# A Minibinder for the Ribosomal Protein bL25

The target is the large ribosomal subunit protein bL25 from Bacteria.

Target sequence: MERPVLVVETREGLKKGNARKLRARGLIPAVFYGPRSKTLPLVLDPKELSRTLQTEAGANVLIDLDIRNADELGRKVVMVKDIQIHPLQRVILHADFYEVSLDEMVNVEIPIHLIGKSEGVKAGGILEQVRRVIEIQCLPADIPKFIEVDVTALKIGDSIHVESIQIEKAKILAETNFTIATVVPPAAEEKKVVEEEVAEVAAEGEVKEEPKEKEKKEKKEEEK

Starting minibinder: MSKKEKLKILKRFLRRLMRELSHDTEHRRFLRRSVRFLERLADIGDDEAMEDFIENLLDFLREIGLKKEVRALKKIMRKIR

Predicted complex (target, then binder):
């Protein structure tokens, strides 16, 4: 299957002054960059980009970027390095395109999919996914759609860390052994805390805190 | 004002926002990505994209009801222009 083609224009050929005009025309700004090319500001139709991302393996699809107003560049093979989606409107606001060479390693963020039903969840625990993506380094042809992590063996109080992930033909880019997922106890098992001497605790806390600062906002205005 | 100084002011504002929204991982992720885009745009000096980014950020803050933060960002933008 051939790579999808996305037609974009360089903004260097356009004159200044039009962030609002881009939005009014339904266009968004983007950036093209890479090891063999100068950084170029682009403009594109977000609907076309969204369509491209829907027909392939998500955000890690390889795209033939057809850059107009830059005839000497021709088509470039890129991937979407980063994309900003409005959290409420769910529309694409900005995108970074990174130039790729099929024989050079790239750094990409890959979704983590938790699979299996945890023993801790069966016992009433709550599965929490602490990390939803992980950065890896691999060749463009070896980019996985996602990384599956089996949580079946996790009991209440257990966690899975990044070191337990095995992935072929890719290197995990983690500086620390961070937590991927954990199973925590359900809140309904909390014991009731009996509060007996609230006034004693409050008095001790108030003395230690010396809430002279409670009216700082008024004093800050005076201080300035 | 230099591009580095403008970027520093905007990043400080966004990091403060991320701390205030620490309980909303989706909004915090959006702000973190916004910092990355801001850094990229400053590297290339793309003022038009910077304006578009700020307008989108203002729309986001309005939609989640952070009126004080909208005013603060507008004030910052007047200062650094």
């Amino acid at each position: 299957m051939e790579r999808p083609v996305l037609v974009v224009e360089t903004r260097e050929g356009l004159k200044k002054g039009n962030a609002r005009k881009l939005r009014a025309r339904g266009l968004i700004p983007a950036v093209f960059y890479g090891p063999r090319s100068k950084t170029l500001p682009l403009v594109l139709d977000p609907k076309e980009l969204s369509r491209t991302l829907q027909t392939e393996a998500g955000a890690n699809v390889l795209i033939d970027l057809d850059i107009r107003n830059a005839d000497e560049l021709g088509r470039k093979v890129v991937m979407v390095k980063d994309i900003q989606i409005h959290p409420l409107q769910r529309v694409i606001l900005h995108a970074d395109f990174y130039e790729v060479s099929l024989d050079e390693m790239v750094n990409v963020e890959i979704p983590i999919h938790l699979i299996g039903k945890s023993e801790g969840v069966k016992a009433g625990g709550i599965l929490e996914q602490v990390r939803r993506v992980i950065e890896i380094q691999c060749l463009p042809a070896d980019i996985p759609k996602f990384i599956e992590v089996d949580v079946t063996a996790l009991k209440i109080g257990d966690s899975i860390h990044v070191e337990s992930i095995q992935i072929e033909k890719a290197k995990i880019l983690a500086e620390t052994n961070f937590t991927i997922a954990t199973v925590v106890p359900p809140a309904a098992e909390e014991k009731k805390v009996v509060e007996e001497e609230v006034a004693e605790v409050a008095a001790e806390g108030e003395v230690k805190e010396e809430p002279k600062e409670k009216e700082k906002k008024e004093k800050k205005e005076e201080e300035k | 004002m230099s591009k580095k100084e403008k970027l520093k002011i905007l990043k400080r504002f966004l990091r403060r926002l991320m701390r205030e929204l620490s309980h909303d991982t989706e909004h915090r992720r959006f702000l973190r990505r916004s910092v990355r885009f801001l850094e990229r745009l400053a590297d290339i000096g793309d003022d038009e994209a910077m304006e578009d980014f700020i307008e989108n950020l203002l729309d986001f803050l309005r939609e989640i009801g952070l009126k004080k933060e909208v005013r603060a960002l507008k004030k910052i933008m007047r200062k650094i222009r």

Every structure here, and every effect on binding, is computed by a structure prediction model; nothing has been measured.

## Helix 3 beside the target's R11–R23 stretch

What happens when an acid is shortened but keeps its charge? The first trial is E48D, on the binder's helix 3. In the parent, meaning the best design so far, E48 only grazes target residues R11 and K15 through A19. The predicted effect is neutral, and the parent stays. D48 hydrogen-bonds to the backbone of G17 and sits against G17, N18 and A19. The unchanged negative charge may be why so little changes.

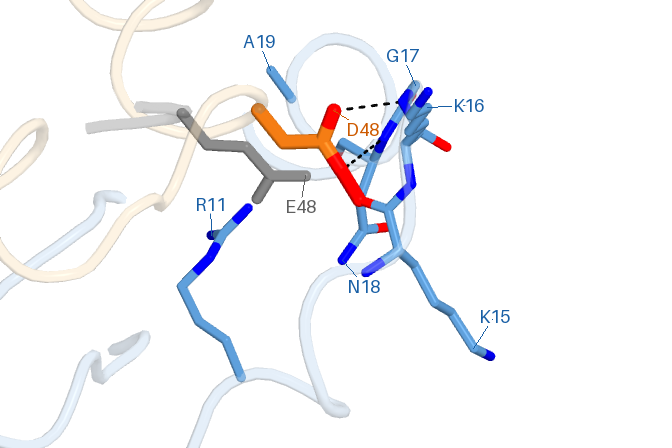
Close-up of E48D with target residues R11, K15, K16, G17, N18 and A19; the old side chain is gray, the new one orange and the target blue. Here and below, any dashes link polar atoms that lie close in one sampled model; only those that persist from model to model count as bonds in the text.

Does the same shortening matter one helical turn along? The mutation is E51D, and E51 has just a glancing contact with the target's A19. No real change in binding is predicted, so the parent is kept. D51 has no steady contact with the target, and probably there was little to lose.

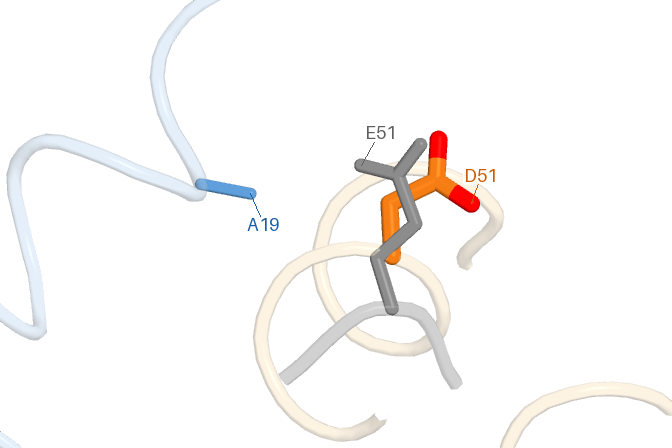
Close-up of E51D with target residue A19.

How do two polar positions on facing helices respond together? This trial is S34N/N56I. On helix 2, S34 hydrogen-bonds to the target's Q84; on helix 3, N56 rests against L93. Together the mutations are predicted to weaken binding, and neither is kept. The model cannot place the new complex with confidence, so the contacts offer no explanation, and the two effects cannot be separated.

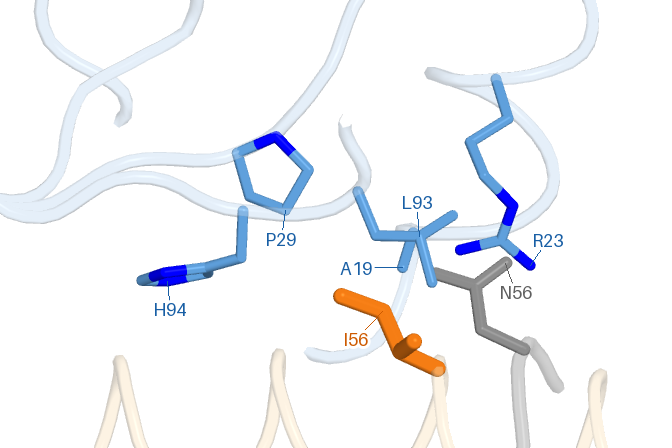
Close-up of N56I with target residues A19, R23, P29, L93 and H94.

Can a small residue be swapped for another small one? The mutation is A49S, on helix 3, where A49 lies against the target's P29. The computed ranking hardly moves, and A49 remains. S49 comes only lightly near A30, V31, P41 and H94. Nearby, D52 gains a salt bridge with R11 and a hydrogen bond to the backbone of A19, while E26 loses P87, F30 loses L93 and S34 loses its bond to Q84. These gains and losses may roughly cancel.

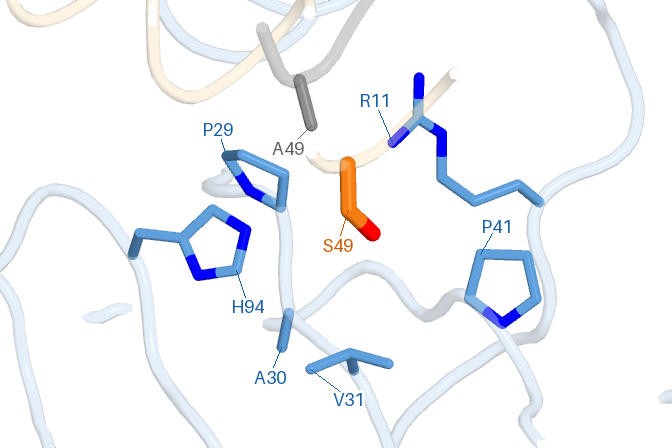
Close-up of A49S with target residues R11, P29, A30, V31, P41 and H94.

## Helix 2 along the target's strands and the P87 loop

What does an aromatic do among greasy neighbors, and an acid beside polar ones? The trial is F30Q/E63M. F30, on helix 2, touches the target's Q84, I85, P87 and L93; E63, on helix 3, hydrogen-bonds to H86 and Q89. The pair is predicted to weaken binding, and the parent stands. The new complex has no reliable placement. Polar glutamine is probably a poor filler beside I85, P87 and L93, but E63M may contribute too.

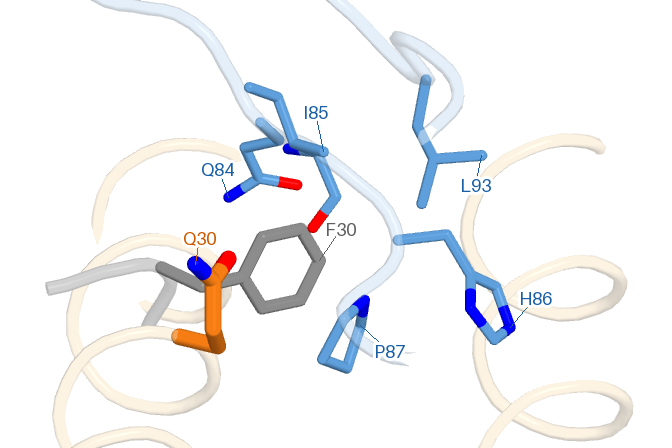
Close-up of F30Q with target residues Q84, I85, H86, P87 and L93.

What if one side chain on helix 2 grows while another shrinks? This trial is H27Y/F37I. H27 meets the target's P87, and F37 covers D82, I83, Q84, H94 and D96. The pair is predicted to strengthen binding by a large margin, so both mutations are carried forward. Y27 now reaches P87 and L88, whereas I37 keeps only Q84 and H94, and E26 loses P87. The larger aromatic at 27 may help by covering more of the loop, though the trial cannot divide the credit.

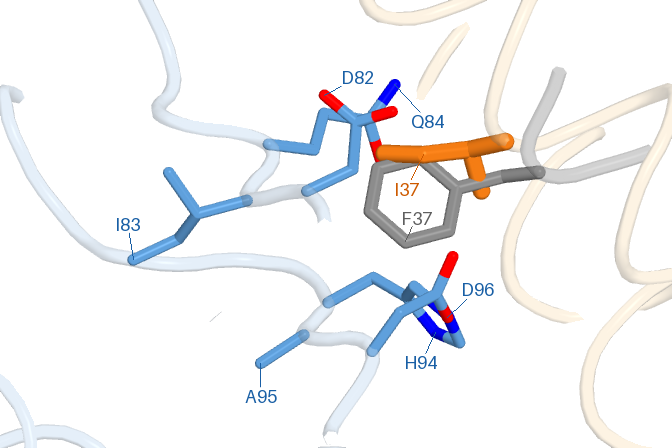
Close-up of F37I with target residues D82, I83, Q84, H94, A95 and D96.

Could an aromatic with a hydroxyl replace a leucine next to a histidine? The mutation is L41Y, on helix 2, where L41 touches the target's H94. The predicted effect is close to nil, and L41 stays. Yet Y41 contacts both V31 and H94 and hydrogen-bonds to H94. The binder also shifts in the model: R33 gains a salt bridge with D82, while R40 loses its hydrogen bond to Y33. The contacts look richer than the ranking, and they do not explain the difference.

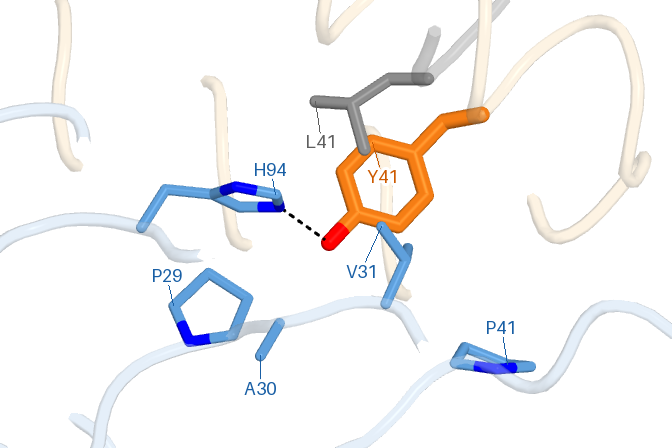
Close-up of L41Y with target residues P29, A30, V31, P41 and H94.

Is it enough for position 30 to be greasy, or does the ring matter? The mutation is F30L. F30 now spans the target's Q84, I85, H86, P87 and L93. Binding is predicted to weaken greatly, and F30 remains. L30 reaches only Q84 and P87, the binder shifts, and Y27 loses L88. Leucine is smaller and has no aromatic ring, so it probably fills this site less well.

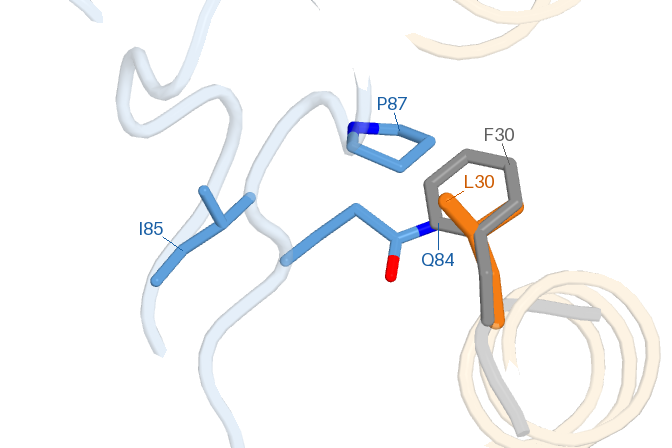
Close-up of F30L, the old binder laid onto the new pose, with target residues Q84, I85 and P87.

## Helix 3 from R11 to Q84

What do a lysine on helix 2 and a proline within helix 3 do together? The trial is L41K/E55P. L41 touches the target's H94, and E55 just brushes R23. The predicted effect is strongly negative, so neither is adopted. K41 still contacts H94 and hydrogen-bonds to it, while P55 meets N18. The binder shifts, D46 loses its salt bridge with R11, and R62 ends up near R20, like charge beside like. Proline fits poorly inside a helix and is a likely culprit, but the trial does not isolate it.

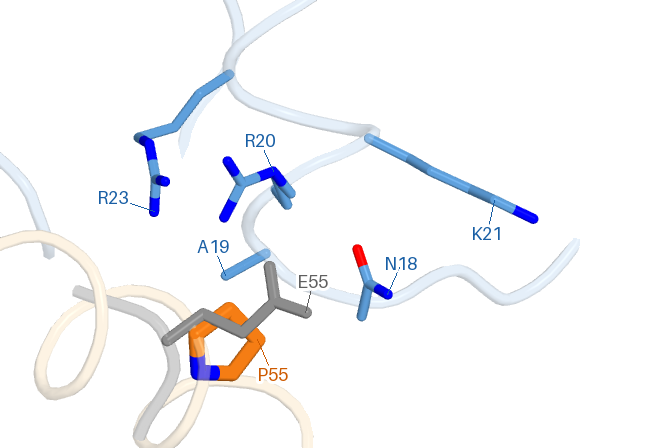
Close-up of E55P with target residues N18, A19, R20, K21 and R23.

What if a phenylalanine on helix 3 becomes an acid? The mutation is F53E, and F53 touches only the target's Q84. It is predicted to strengthen binding, and E53 joins the parent. The new side chain hardly reaches Q84. The binder shifts: E26 regains P87 and E48 hydrogen-bonds to the backbone of G17, while A49 and D52 lose P29. With just one polar neighbor on the target, this position may suit a charged residue better than a greasy ring.

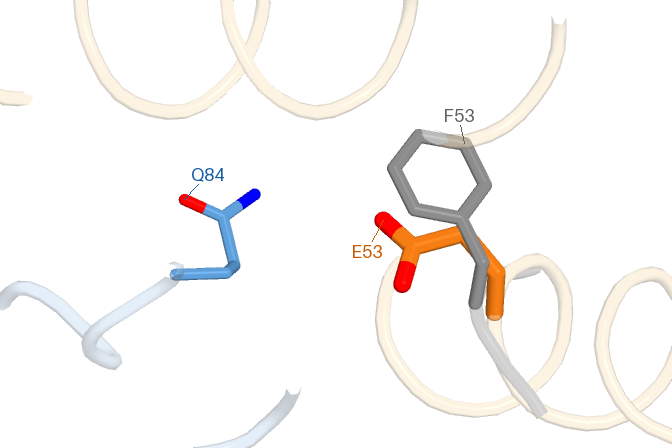
Close-up of F53E with target residue Q84.

Can helix 3 lose one acid and gain another next door? The trial is E48M/A49E. E48 hydrogen-bonds to the backbone of the target's K16 and G17, and A49 comes near R11. Binding is predicted to weaken greatly, and the parent holds. M48 only skims R11 and L14, while E49 lies against P41. The binder shifts, and D46 loses its salt bridge with R11. Losing the charge at 48, beside a basic stretch, may hurt, but E49 could be equally to blame.

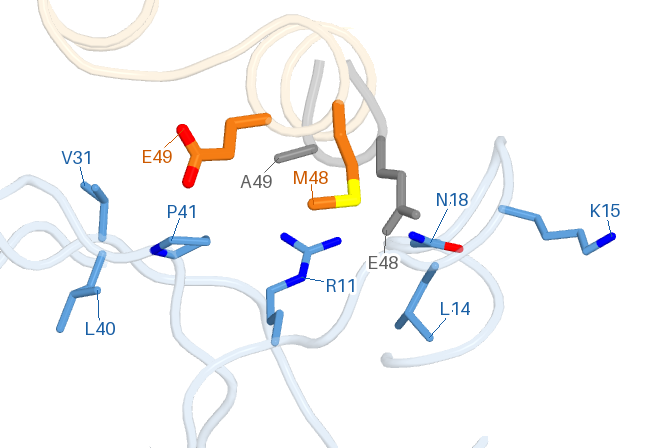
Close-up of E48M and A49E with target residues R11, L14, K15, N18, V31, L40 and P41.

## Both helices around D82–D96

Must position 33, on helix 2, be charged? The mutation is R33F, and R33 lies lightly against the target's D82, I83 and Q84. The predicted effect is strongly negative, so R33 stays. No trustworthy placement emerges for the new complex. Phenylalanine cannot offer the positive charge that suits D82, which is a likely part of the reason.

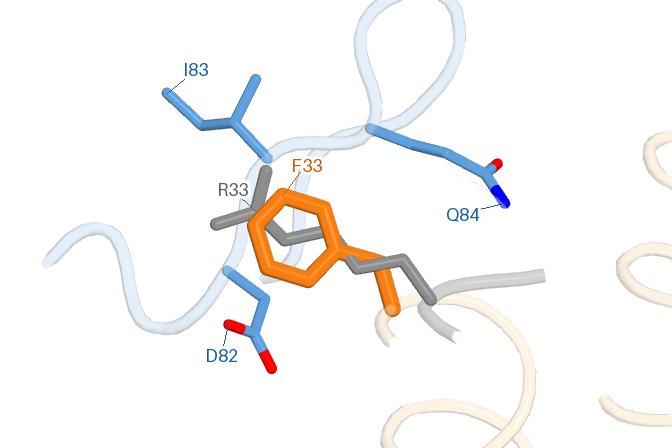
Close-up of R33F with target residues D82, I83 and Q84.

How much does a ring matter on helix 3, facing the loop? The mutation is F60T, where F60 touches the target's P87. It is predicted to weaken binding and is not kept. T60 contacts H86 and P87, and in the shifted pose I64 gains P87 and L88. However, E26 loses P87, and F30 loses I85 and H86. Threonine is smaller than phenylalanine and probably supports this cluster less well.

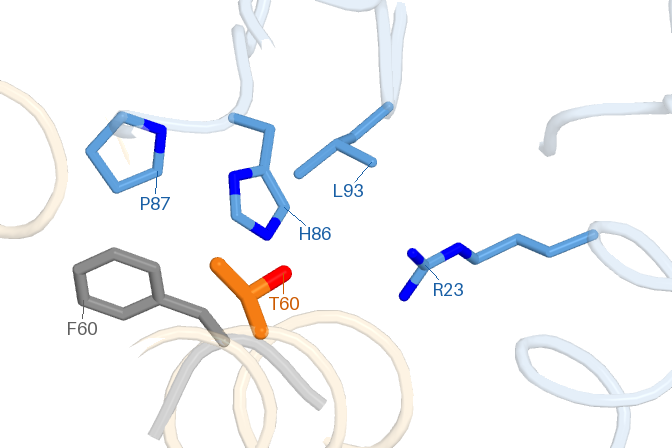
Close-up of F60T, the old binder laid onto the new pose, with target residues R23, H86, P87 and L93.

Would a ring serve position 40, on helix 2, as well as an arginine? The mutation is R40F. R40 contacts and hydrogen-bonds to the target's Y33 and forms a salt bridge with D96. Binding is predicted to weaken greatly, and R40 is retained. F40 settles against V31 and T39, while F30, I37 and I44 each lose a contact. Greasy contact probably does not repay the lost charge pairing.

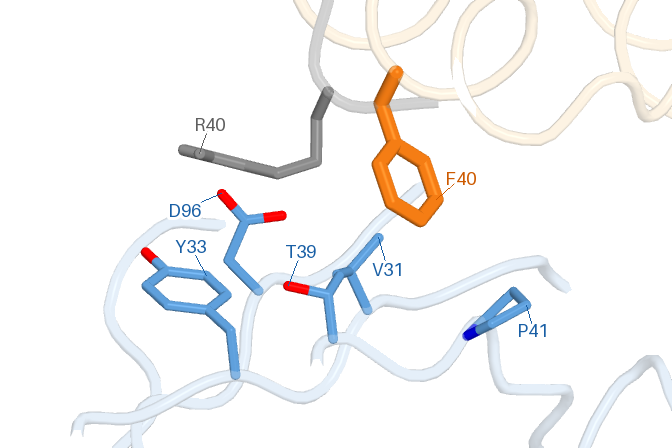
Close-up of R40F with target residues V31, Y33, T39, P41 and D96.

Can one more acid on helix 3 exploit the target's arginines? The mutation is N56E. N56 hydrogen-bonds to R20 and touches L93. The predicted effect is strongly negative, so N56 stays. E56 does form a salt bridge with R23, but D52 loses its own with R20, and E55 loses R20 as well. An extra negative charge may disturb the acids already at work there.

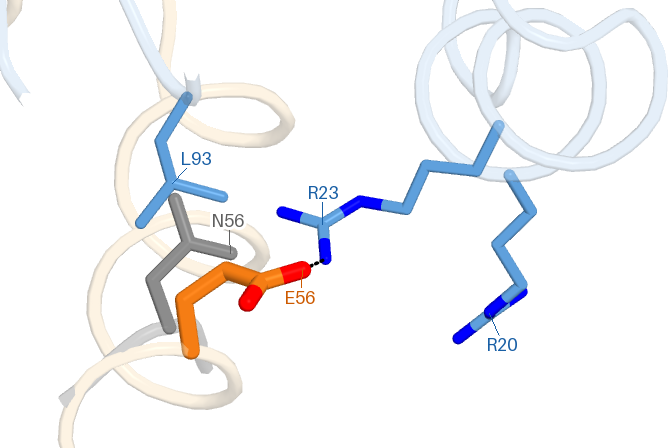
Close-up of N56E with target residues R20, R23 and L93.

What does a single added hydroxyl do at position 60? The mutation is F60Y, again where F60 meets the target's P87. Binding is predicted to weaken greatly, and the parent keeps F60. Y60 contacts both H86 and P87, yet Y27 loses P87 and L88, and F30 loses H86. The added polar group may unsettle the neighboring aromatics.

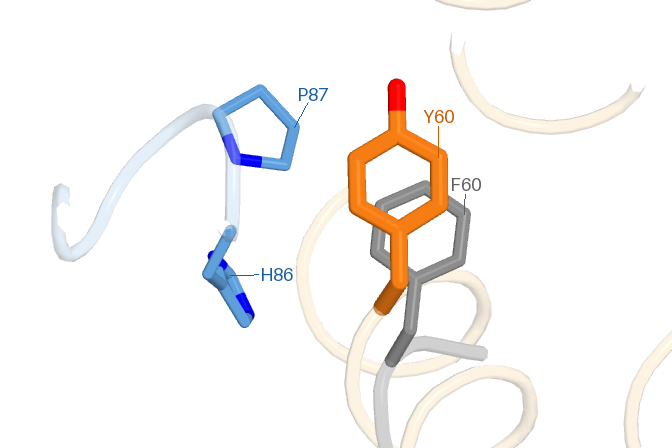
Close-up of F60Y with target residues H86 and P87.

Are the two acids near the loop replaceable? The trial is E26N/E63L. E26, on helix 2, touches the target's P87 and forms a salt bridge with R90; E63, on helix 3, hydrogen-bonds to H86 and Q89. Together the mutations are predicted to weaken binding greatly, and both acids stay. N26 only grazes P87, and L63 touches H86 and Q89. The binder shifts, and N56 loses its bond to R20. Neither new side chain is charged, which may matter beside R90, but the two effects remain tangled.

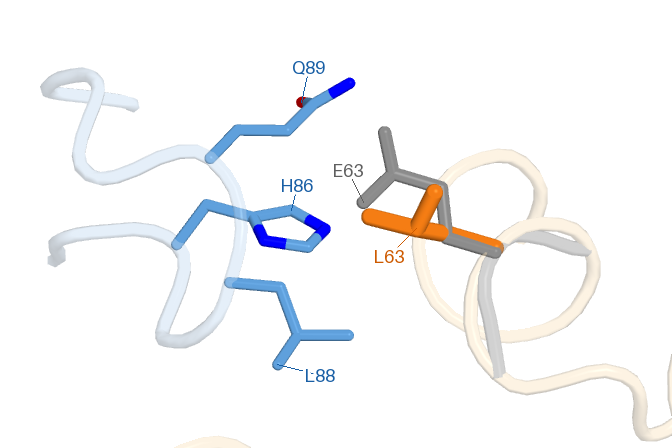
Close-up of E63L, the old binder laid onto the new pose, with target residues H86, L88 and Q89.

Does a mutation behave the same way in a new setting? L41Y returns, now in a parent carrying E53, with L41 still touching the target's H94. This time it is predicted to strengthen binding, and Y41 is adopted. As before, Y41 contacts V31 and H94 and hydrogen-bonds to H94. R40 gains V31 and T39, while N56 loses L93. The tyrosine can offer both a ring and a polar group here; its better showing probably depends on the changed background.

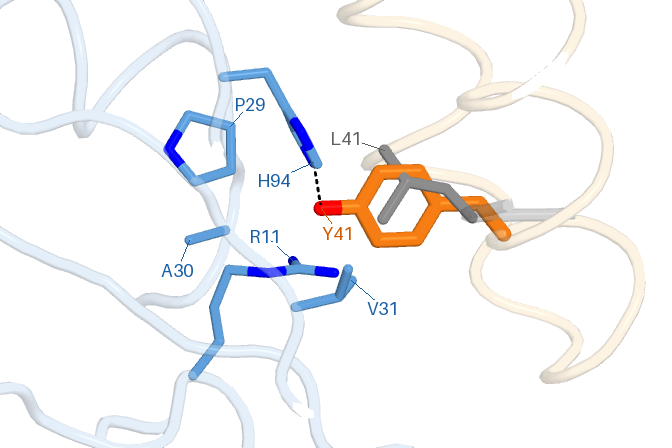
Close-up of L41Y with target residues R11, P29, A30, V31 and H94.

## The whole interface

The best design overall is this last one, carrying H27Y/F37I/L41Y/F53E. It is predicted to bind far better than the start.

Final minibinder: MSKKEKLKILKRFLRRLMRELSHDTEYRRFLRRSVRILERYADIGDDEAMEDEIENLLDFLREIGLKKEVRALKKIMRKIR

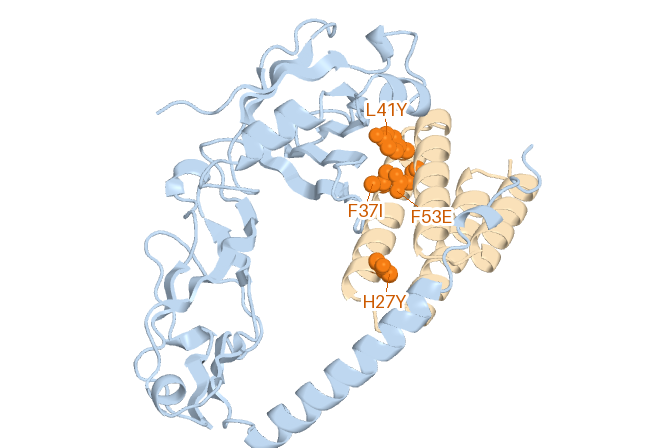
The whole final complex, with the target pale blue, the binder pale orange and the side chains that differ from the start shown as orange spheres.

What, then, does this target want from a binder? Around P87, the predictions favor aromatics: phenylalanine at 30 and 60, where every substitute tried ranks lower, and tyrosine at 27, tested only together with I37. Facing D82, Y33 and D96, they favor arginine at 33 and 40, where phenylalanine fares badly. Tyrosine at 41 suits H94, but its benefit appears only once E53 is present.

Against the target's basic R11–R23 stretch, the model uses acids: D46 with R11, and D52 with R20 and R23. More acid is not always better, since N56 outranks glutamate. At 48, aspartate does as well as glutamate, while the loss with methionine is shared with A49E. Position 49 accepts alanine or serine, and 53 favors glutamate over phenylalanine.

The predictions advise against shrinking the aromatics at 30 and 60, or adding a hydroxyl at 60. They also caution against greasy replacements for E63 and a proline at 55, though those mutations were only tried alongside others.